# Reading a Minibinder Interface on a Response Regulator Receiver Protein

A leucine projects from a helix of our target, a response regulator receiver protein from Chthoniobacter, offering a greasy surface with polar side chains close by. What should a binder place against such a site? We begin with a helical minibinder of 75 residues.

Target sequence: MPTTILSPRASTAARTFRILAVDDDPNSTLLTKIALERTGRFAVCEVNDPHAAAAAARLFGPDLVVMDVDMPRLDGRAAALLIQSIAGLEEVPVLFVTSLIPEGTAASRNAFGWHGPLEKPVSPKRLARAIDHILQHGVLDS

Starting binder: MSEEEKIKELAKELLRDFRAFLKKRGGINIEMFSDETLVEIAIGASRREINMSPETFEKLKKQFLKYLKEDLKEQ

Computed backbone of the complex, before any changes:
């Protein structure tokens, strides 16, 4: 008789990285989710209310956060600090994206766990490479 | 020591922990953040178990914000 009828999957890909995408524009987070998940290497949780980002991060346990800076209801930098204030997420890397390069975010060269910003529009390929590099090396740019 | 004095001491400890948290993140301008956001960050960063009545906790939050705003003016 037959062995167990489990199909072999290619399957247990090595680790799937958990990405929290925070942007008040739902089109932006949806495109990010589609682009990253198509690689097979990421699972993306979308957050469109920045006030919900810390609670979502606590539940989701992200390996990296993609954060829009310019959100009128709560600045992305404040949202990043709230996430990094959660036990277990203190060192979660945050990759900022923005339509403008804010002067304060240039301090990301010196800020623990803050990366970028990348200027919108960010191609899916560039975004995936940036995320991979941060997760592998702890810094943006190779 | 009185309850008021205990609240003031804890508020000073929260401010110290908050400043250390921000120092690791260098140069961030927090003056644009709401009071509620600042308190939430400070509580998270402190890693303290806060066991007190909601009324006493509100007094703690107000005292922390008072010290934080005084600290920002001195800079």
């Amino acid at each position: 008789m037959p062995t167990t009828i489990l199909s072999p999957r290619a399957s247990t890909a090595a680790r799937t990285f958990r990405i929290l995408a925070v942007d008040d524009d739902p089109n932006s987070t949806l495109l990010t989710k589609i682009a990253l998940e198509r690689t097979g290497r990421f699972a993306v949780c979308e957050v469109n209310d920045p006030h919900a980002a810390a609670a979502a991060a606590r539940l989701f346990g992200p390996d990296l956060v993609v954060m829009d800076v310019d959100m009128p209801r709560l600045d992305g930098r404040a949202a990043a600090l709230l996430i990094q204030s959660i036990a277990g997420l203190e060192e979660v890397p945050v990759l900022f994206v923005t339509s403008l390069i804010p002067e304060g975010t240039a301090a990301s060269r010196n800020a623990f766990g803050w990366h970028g910003p990348l200027e919108k529009p960010v191609s899916p390929k560039r975004l995936a490479r940036a995320i991979d590099h941060i997760l592998q090396h702890g810094v943006l740019d190779s | 020591m009185s309850e008021e004095e205990k609240i003031k001491e804890l508020a000073k400890e929260l401010l110290r922990d908050f400043r250390a948290f921000l120092k690791k993140r260098g140069g961030i301008n927090i003056e644009m953040f709401s009071d509620e956001t600042l308190v939430e960050i400070a509580i998270g960063a402190s890693r303290r178990e806060i066991n007190m009545s909601p009324e006493t906790f509100e007094k703690l939050k107000k005292q922390f914000l008072k010290y934080l705003k005084e600290d920002l003016k001195e800079q």

Every structure and every effect on binding here is computed by a predictive model rather than measured. Each mutant is made from, and compared with, the current lead, meaning the best design so far. Mutations are always in the binder.

## Arg25 to Ser

Problem: Arg25, in the binder's first helix, hydrogen-bonds to the target's Gln84 and Glu90 backbone. Could changing it to Ser weaken the interaction?

Solution: Yes, the predicted loss is large, and we keep the starting design. The model cannot place this mutant reliably. Serine is probably too short to reach arginine's partners.

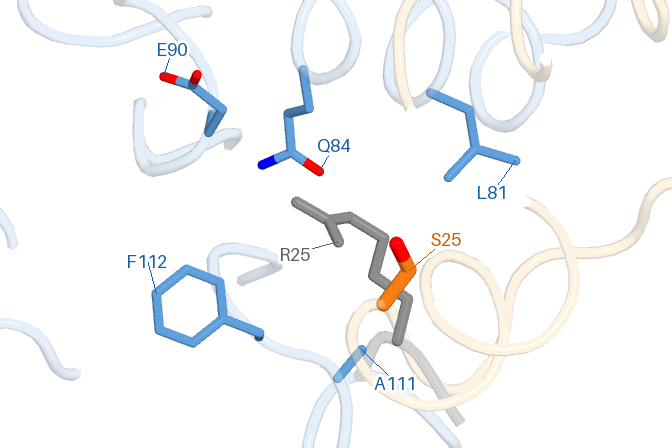
Arg25 to Ser, laid onto the earlier pose near target Gln84 and Glu90, with the old side chain gray, the new one orange and target residues blue. Dashes in these pictures mark polar contacts in a single prediction; the text follows the consensus of the predictions, so the two can differ.

## Thr37 to Tyr and Glu40 to Val

Problem: Thr37 and Glu40, in the binder's second helix, both rest against target Leu82. We need a binder at least as good as the current lead. Do Tyr37 and Val40 clear that bar?

Solution: No, they are predicted to fall far short, and no dependable complex emerges. Tyrosine may crowd the site, or valine may suit the helix poorly; we cannot separate the two.

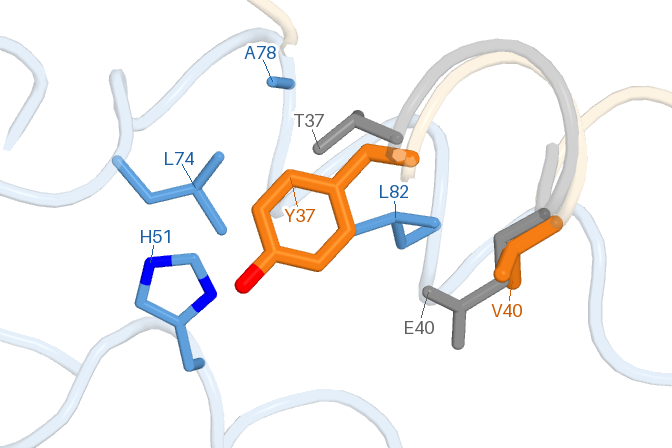
Thr37 to Tyr and Glu40 to Val, overlaid on the earlier pose near target Ala78 and Leu82.

## Gly44 to Asn

Problem: Gly44, in the second helix, only grazes target Ser85. How does Asn here change binding?

Solution: It greatly boosts predicted binding, and this mutant becomes the current lead. Asn44 lies against Ser85 and hydrogen-bonds to it. Glycine has no side chain to offer, so the amide plausibly fills a gap while giving the serine a polar partner.

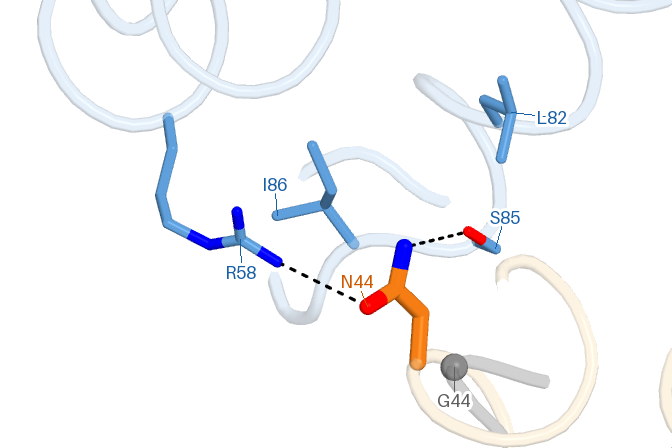
Gly44 to Asn beside target Arg58 and Ser85.

## Arg25 to His

Problem: In the current lead, Arg25 hydrogen-bonds to the backbone of target Glu90. Could His here weaken the interaction?

Solution: Yes, the model expects weaker binding, so arginine stays. His25 touches target Leu81 and bonds to Gln84, but gives up Glu90. New contacts need not mean improvement: this position may prefer a longer, positively charged side chain.

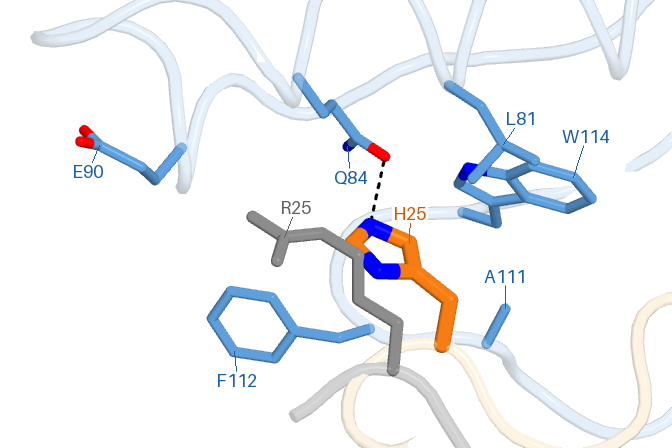
Arg25 to His near target Leu81, Gln84 and Glu90.

## Ala45 to Val and Leu65 to Ile

Problem: Ala45, in the second helix, brushes target Ser85, while Leu65, in the third, has no lasting target contact. Does a mutant with Val45 and Ile65 measure up to the current lead?

Solution: Yes, it is predicted to surpass it, and both mutations carry forward. Val45 sits against Ser85, while Ile65 stays off the interface. Fuller packing by valine is the likelier reason, though the mutations are not tested apart.

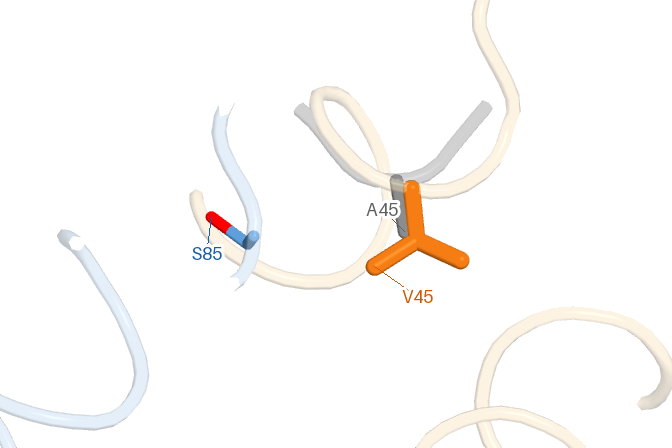
Ala45 to Val beside target Ser85.

## Phe21 to Ile and Arg47 to Asn

Problem: Phe21, in the first helix, covers target Leu81, Gln84 and Ser85. Arg47, in a binder loop, bonds to the target's Ser85 backbone, touches Ala87 and forms a salt bridge with Glu90. What do Ile21 and Asn47 do to binding?

Solution: They severely erode predicted binding, and we discard them. The bound arrangement is uncertain. Losing the broad aromatic ring, the positive charge or both could be responsible.

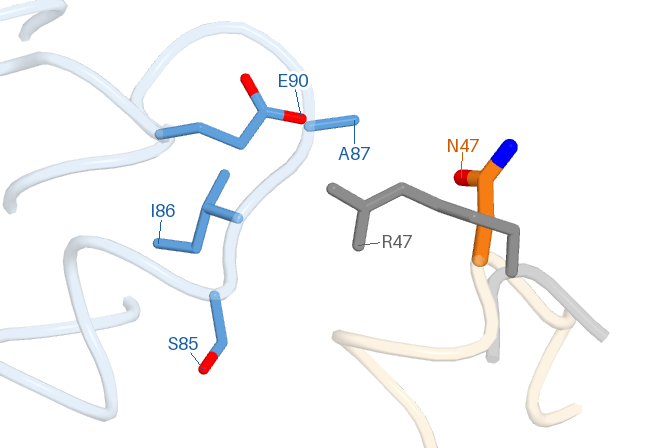
Arg47 to Asn near target Ser85, Ala87 and Glu90.

## Arg25 to Lys and Asn29 to Ser

Problem: Arg25 reaches the target's Glu90 backbone, while the binder's loop residue Asn29 has no regular partner. Could Lys25 with Ser29 weaken the interaction?

Solution: Unlikely; predicted binding stays similar, and the current lead stands. Lys25 lies against target Leu81 and Phe112, bonding to Gln84 and the Phe112 backbone. Ser29 remains unengaged. Lysine seems to trade one attachment for another of similar worth.

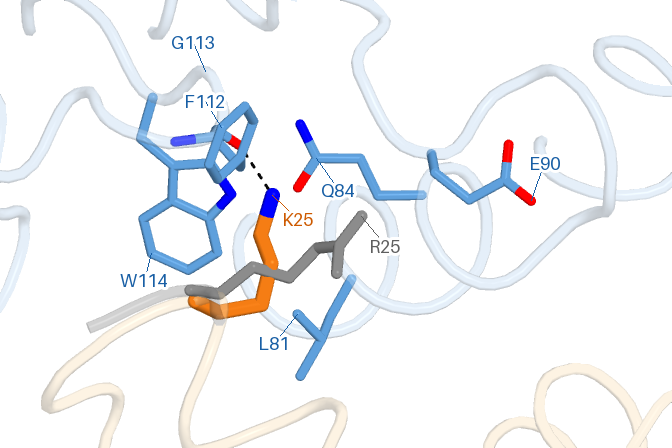
Arg25 to Lys among target Leu81, Gln84, Glu90 and Phe112.

## Phe21 to Lys and Arg47 to Lys

Problem: Phe21 covers the target helix around Leu81, and Arg47 pairs with target Glu90. With Lys at both binder positions, do we at least match the current lead?

Solution: No, the prediction falls far below it, with no trustworthy placement. Lys47 preserves the charge, so suspicion falls on putting charged Lys21 against a hydrophobic leucine, although either mutation may contribute.

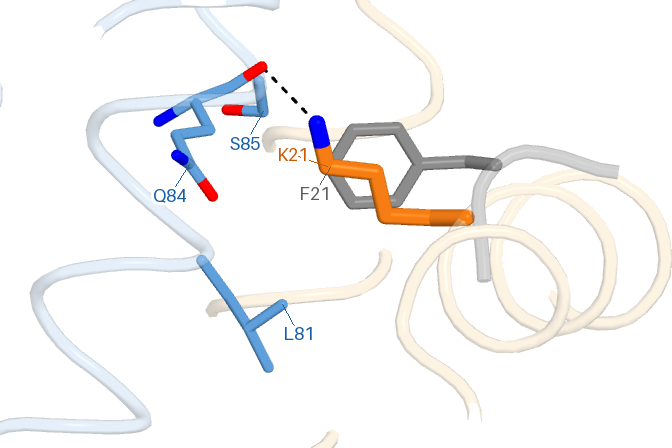
Phe21 to Lys near target Leu81, Gln84 and Ser85.

## Lys73 to Ala

Problem: Lys73, in the binder's third helix, makes no sustained target contact. How does Ala here change binding?

Solution: It leaves predicted binding about as it is, and we retain lysine. Ala73 is also away from the target, which probably explains the indifference.

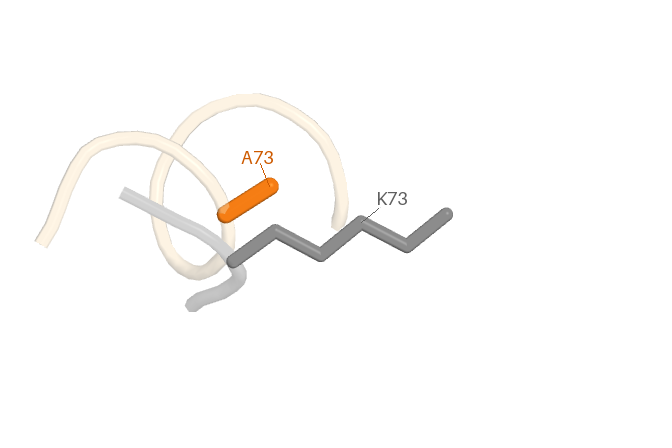
Lys73 to Ala, with no target residue near enough to draw.

## Lys24 to Leu and Phe33 to Gln

Problem: Lys24, in the first helix, skims target Phe112. Phe33, in a binder loop, nestles against target Arg77, Ala78 and Leu81. Could Leu24 with Gln33 weaken the interaction?

Solution: Yes, modelled binding drops sharply, and neither is kept. No convincing complex forms in the model. A polar amide is probably a poor substitute for the ring on this patch, but Leu24 may share the blame.

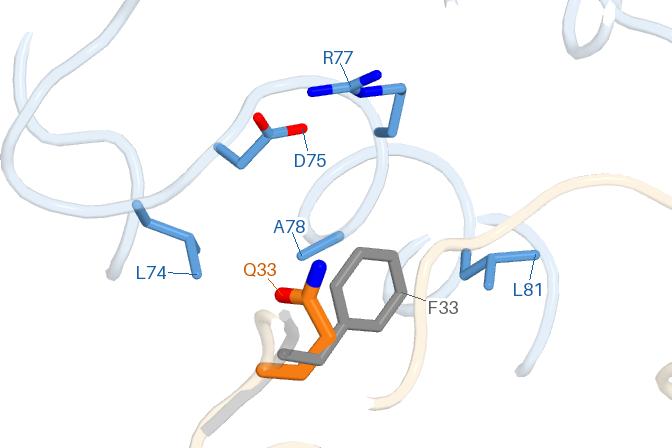
Phe33 to Gln, superimposed on the earlier pose near target Arg77, Ala78 and Leu81.

## Arg25 to Lys and Met32 to Gly

Problem: Arg25 bonds to the target's Glu90 backbone, and the binder's loop residue Met32 has no persistent target contact. Is a mutant with Lys25 and Gly32 at least as good as the current lead?

Solution: Yes, it is predicted to be better, and it takes the lead. Lys25 touches target Leu81, bonds to Gln84 and engages the Phe112 backbone, partly through its own backbone. Gly32 stays unengaged, but binder Asn29 gains a backbone hydrogen bond with target Arg77. Since Lys25 alongside Ser29 makes little difference, glycine may help by letting the loop settle differently, though no mutant isolates it.

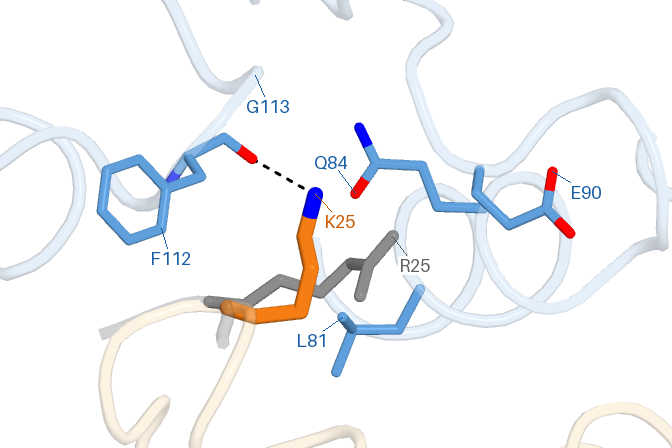
Arg25 to Lys beside target Leu81, Gln84 and Phe112.

## Ile28 to Val

Problem: Ile28, in a binder loop, fits against target Leu81, Ala111 and Trp114. How does trimming it to Val affect binding?

Solution: Predicted binding hardly moves, so isoleucine stays. Val28 reaches the same partners, suggesting that a slightly smaller branched hydrophobic side chain suffices.

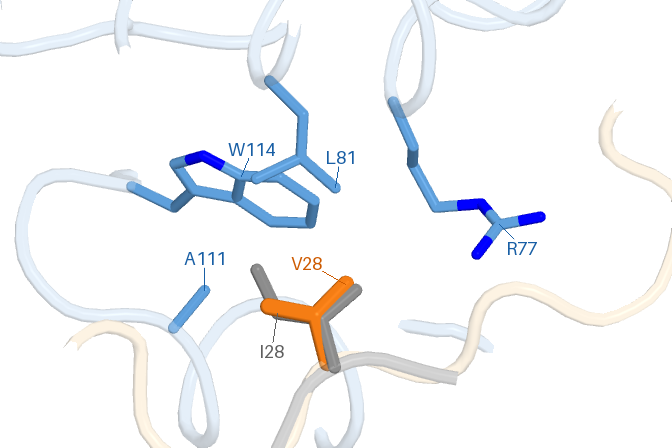
Ile28 to Val among target Leu81, Ala111 and Trp114.

## Lys25 to Arg and Arg47 to Lys

Problem: Lys25 engages target Leu81, Gln84 and Phe112, while Arg47 meets target Ser85, Ala87 and Glu90. Could swapping them, to Arg25 and Lys47, weaken the interaction?

Solution: Yes, it is expected to, and we decline the swap. Arg25 contacts Phe112 and the Glu90 backbone but leaves Leu81 and Gln84. Lys47 retains only the Glu90 salt bridge. Both charges survive, so shape and hydrogen bonding probably matter at one or both positions.

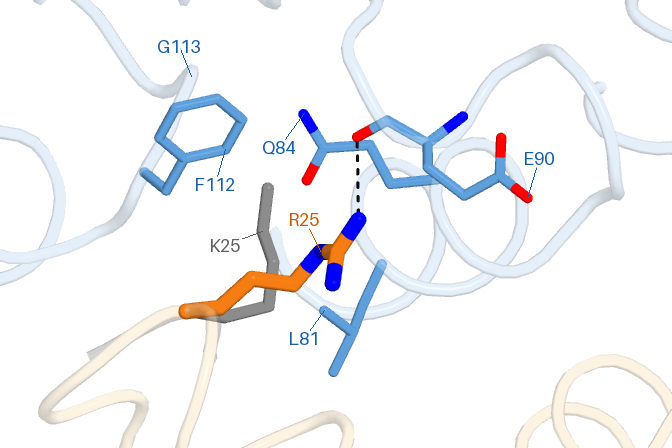
Lys25 to Arg near target Gln84, Glu90 and Phe112.

## Lys25 to Glu and Glu31 to Pro

Problem: Lys25 bonds to target Gln84 and the Phe112 backbone, while Glu31, in a binder loop, just reaches target Arg77. Do Glu25 and Pro31 meet the current lead's standard?

Solution: No, they miss it by a wide predicted margin, and the model finds no reliable fit. Glutamate cannot donate lysine's side-chain hydrogen bonds and may repel target Glu90. Proline could also distort the loop.

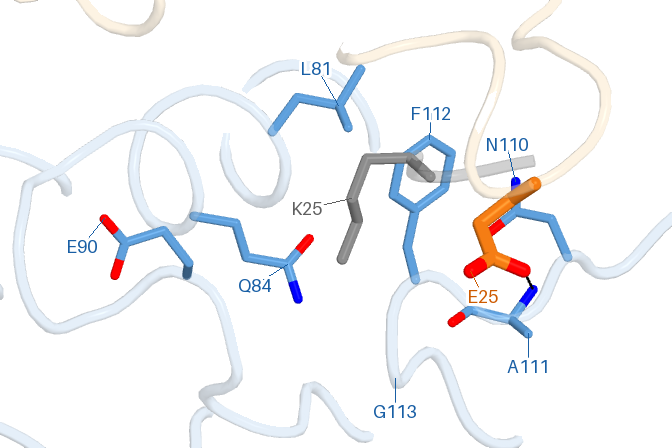
Lys25 to Glu near target Gln84, Glu90 and Phe112.

## Phe21 to Asn and Arg47 to Ser

Problem: Phe21 lies across target Leu81, Gln84 and Ser85, and Arg47 engages target Ser85, Ala87 and Glu90. What happens to binding with Asn21 and Ser47?

Solution: Predicted binding erodes badly, so the current lead holds. Neither new residue keeps a stable target contact, presumably because both are too short. Binder Lys25 gains a bond to the Glu90 backbone, which evidently does not compensate.

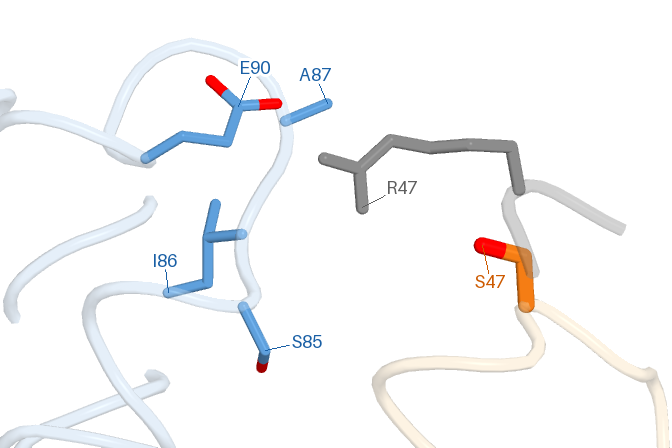
Arg47 to Ser near target Ser85, Ala87 and Glu90.

## Glu31 to Gln and Ile41 to Leu

Problem: Glu31 lightly touches target Arg77, and Ile41, in the binder's second helix, presses against target Leu81 and Leu82. Could Gln31 with Leu41 weaken the interaction?

Solution: Yes, computed binding weakens, and we drop both. Each new residue keeps the same partners, so the contacts do not explain the loss. A subtly poorer fit or the missing negative charge near Arg77 might.

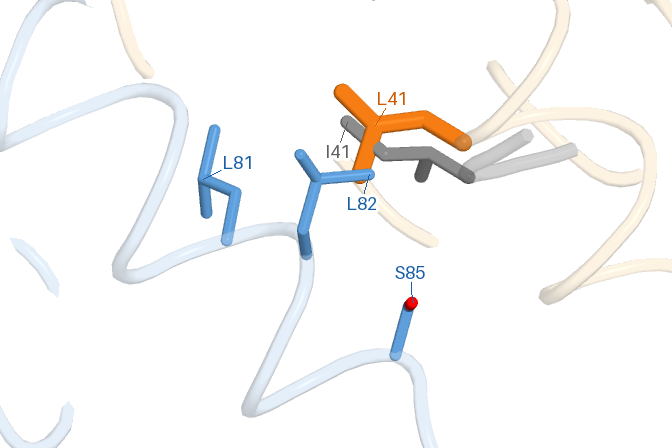
Ile41 to Leu beside target Leu81 and Leu82.

## Lys12 to Gln

Problem: Lys12, in the first helix, has no consistent target contact. Does Gln here keep us at least level with the current lead?

Solution: Yes, it roughly matches it in the prediction, and the lead is unchanged. Gln12 also stays off the interface. Binder Phe33 loses its contact with target Leu81, apparently at little cost.

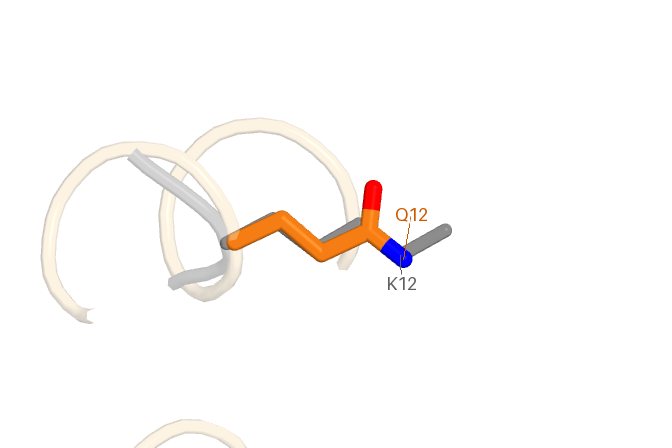
Lys12 to Gln, with no target residue close enough to show.

## What does this target want?

The best design overall carries Arg25 to Lys, Met32 to Gly, Gly44 to Asn, Ala45 to Val and Leu65 to Ile. It is predicted to bind far better than the start, through a confidently modelled interface.

Final binder: MSEEEKIKELAKELLRDFRAFLKKKGGINIEGFSDETLVEIAINVSRREINMSPETFEKLKKQFIKYLKEDLKEQ

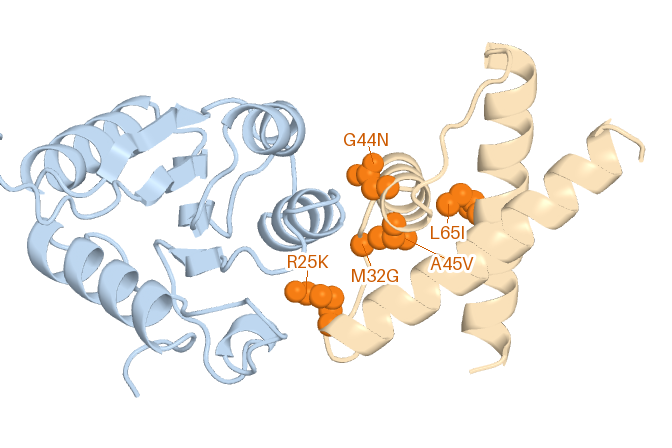
The final complex, with the target pale blue, the binder pale orange and side chains that differ from the start as orange spheres.

The predictions favor a hydrophobic cover over target Leu81 and Leu82. The binder supplies aromatic Phe21 and Phe33, Ile or Val at 28, and Ile41, with Thr37 and Glu40 alongside. Most of these positions change only in pairs, so their individual importance is inferred.

Around that cover, the predictions favor well-placed polar groups. Binder Asn44, the clearest single gain, hydrogen-bonds to target Ser85 and, in the final design, Arg58, while binder Val45 adds packing on Ser85. Binder position 25 suits a long, positive side chain, with lysine reaching target Gln84 and Phe112. Arginine at 47 complements target Glu90, and glycine at 32 may help the binder's loop approach target Arg77.

What should we avoid? The predictions argue against short or acidic residues at binder position 25, against replacing the aromatic rings with polar groups, and against assuming that similar side chains are interchangeable at the interface.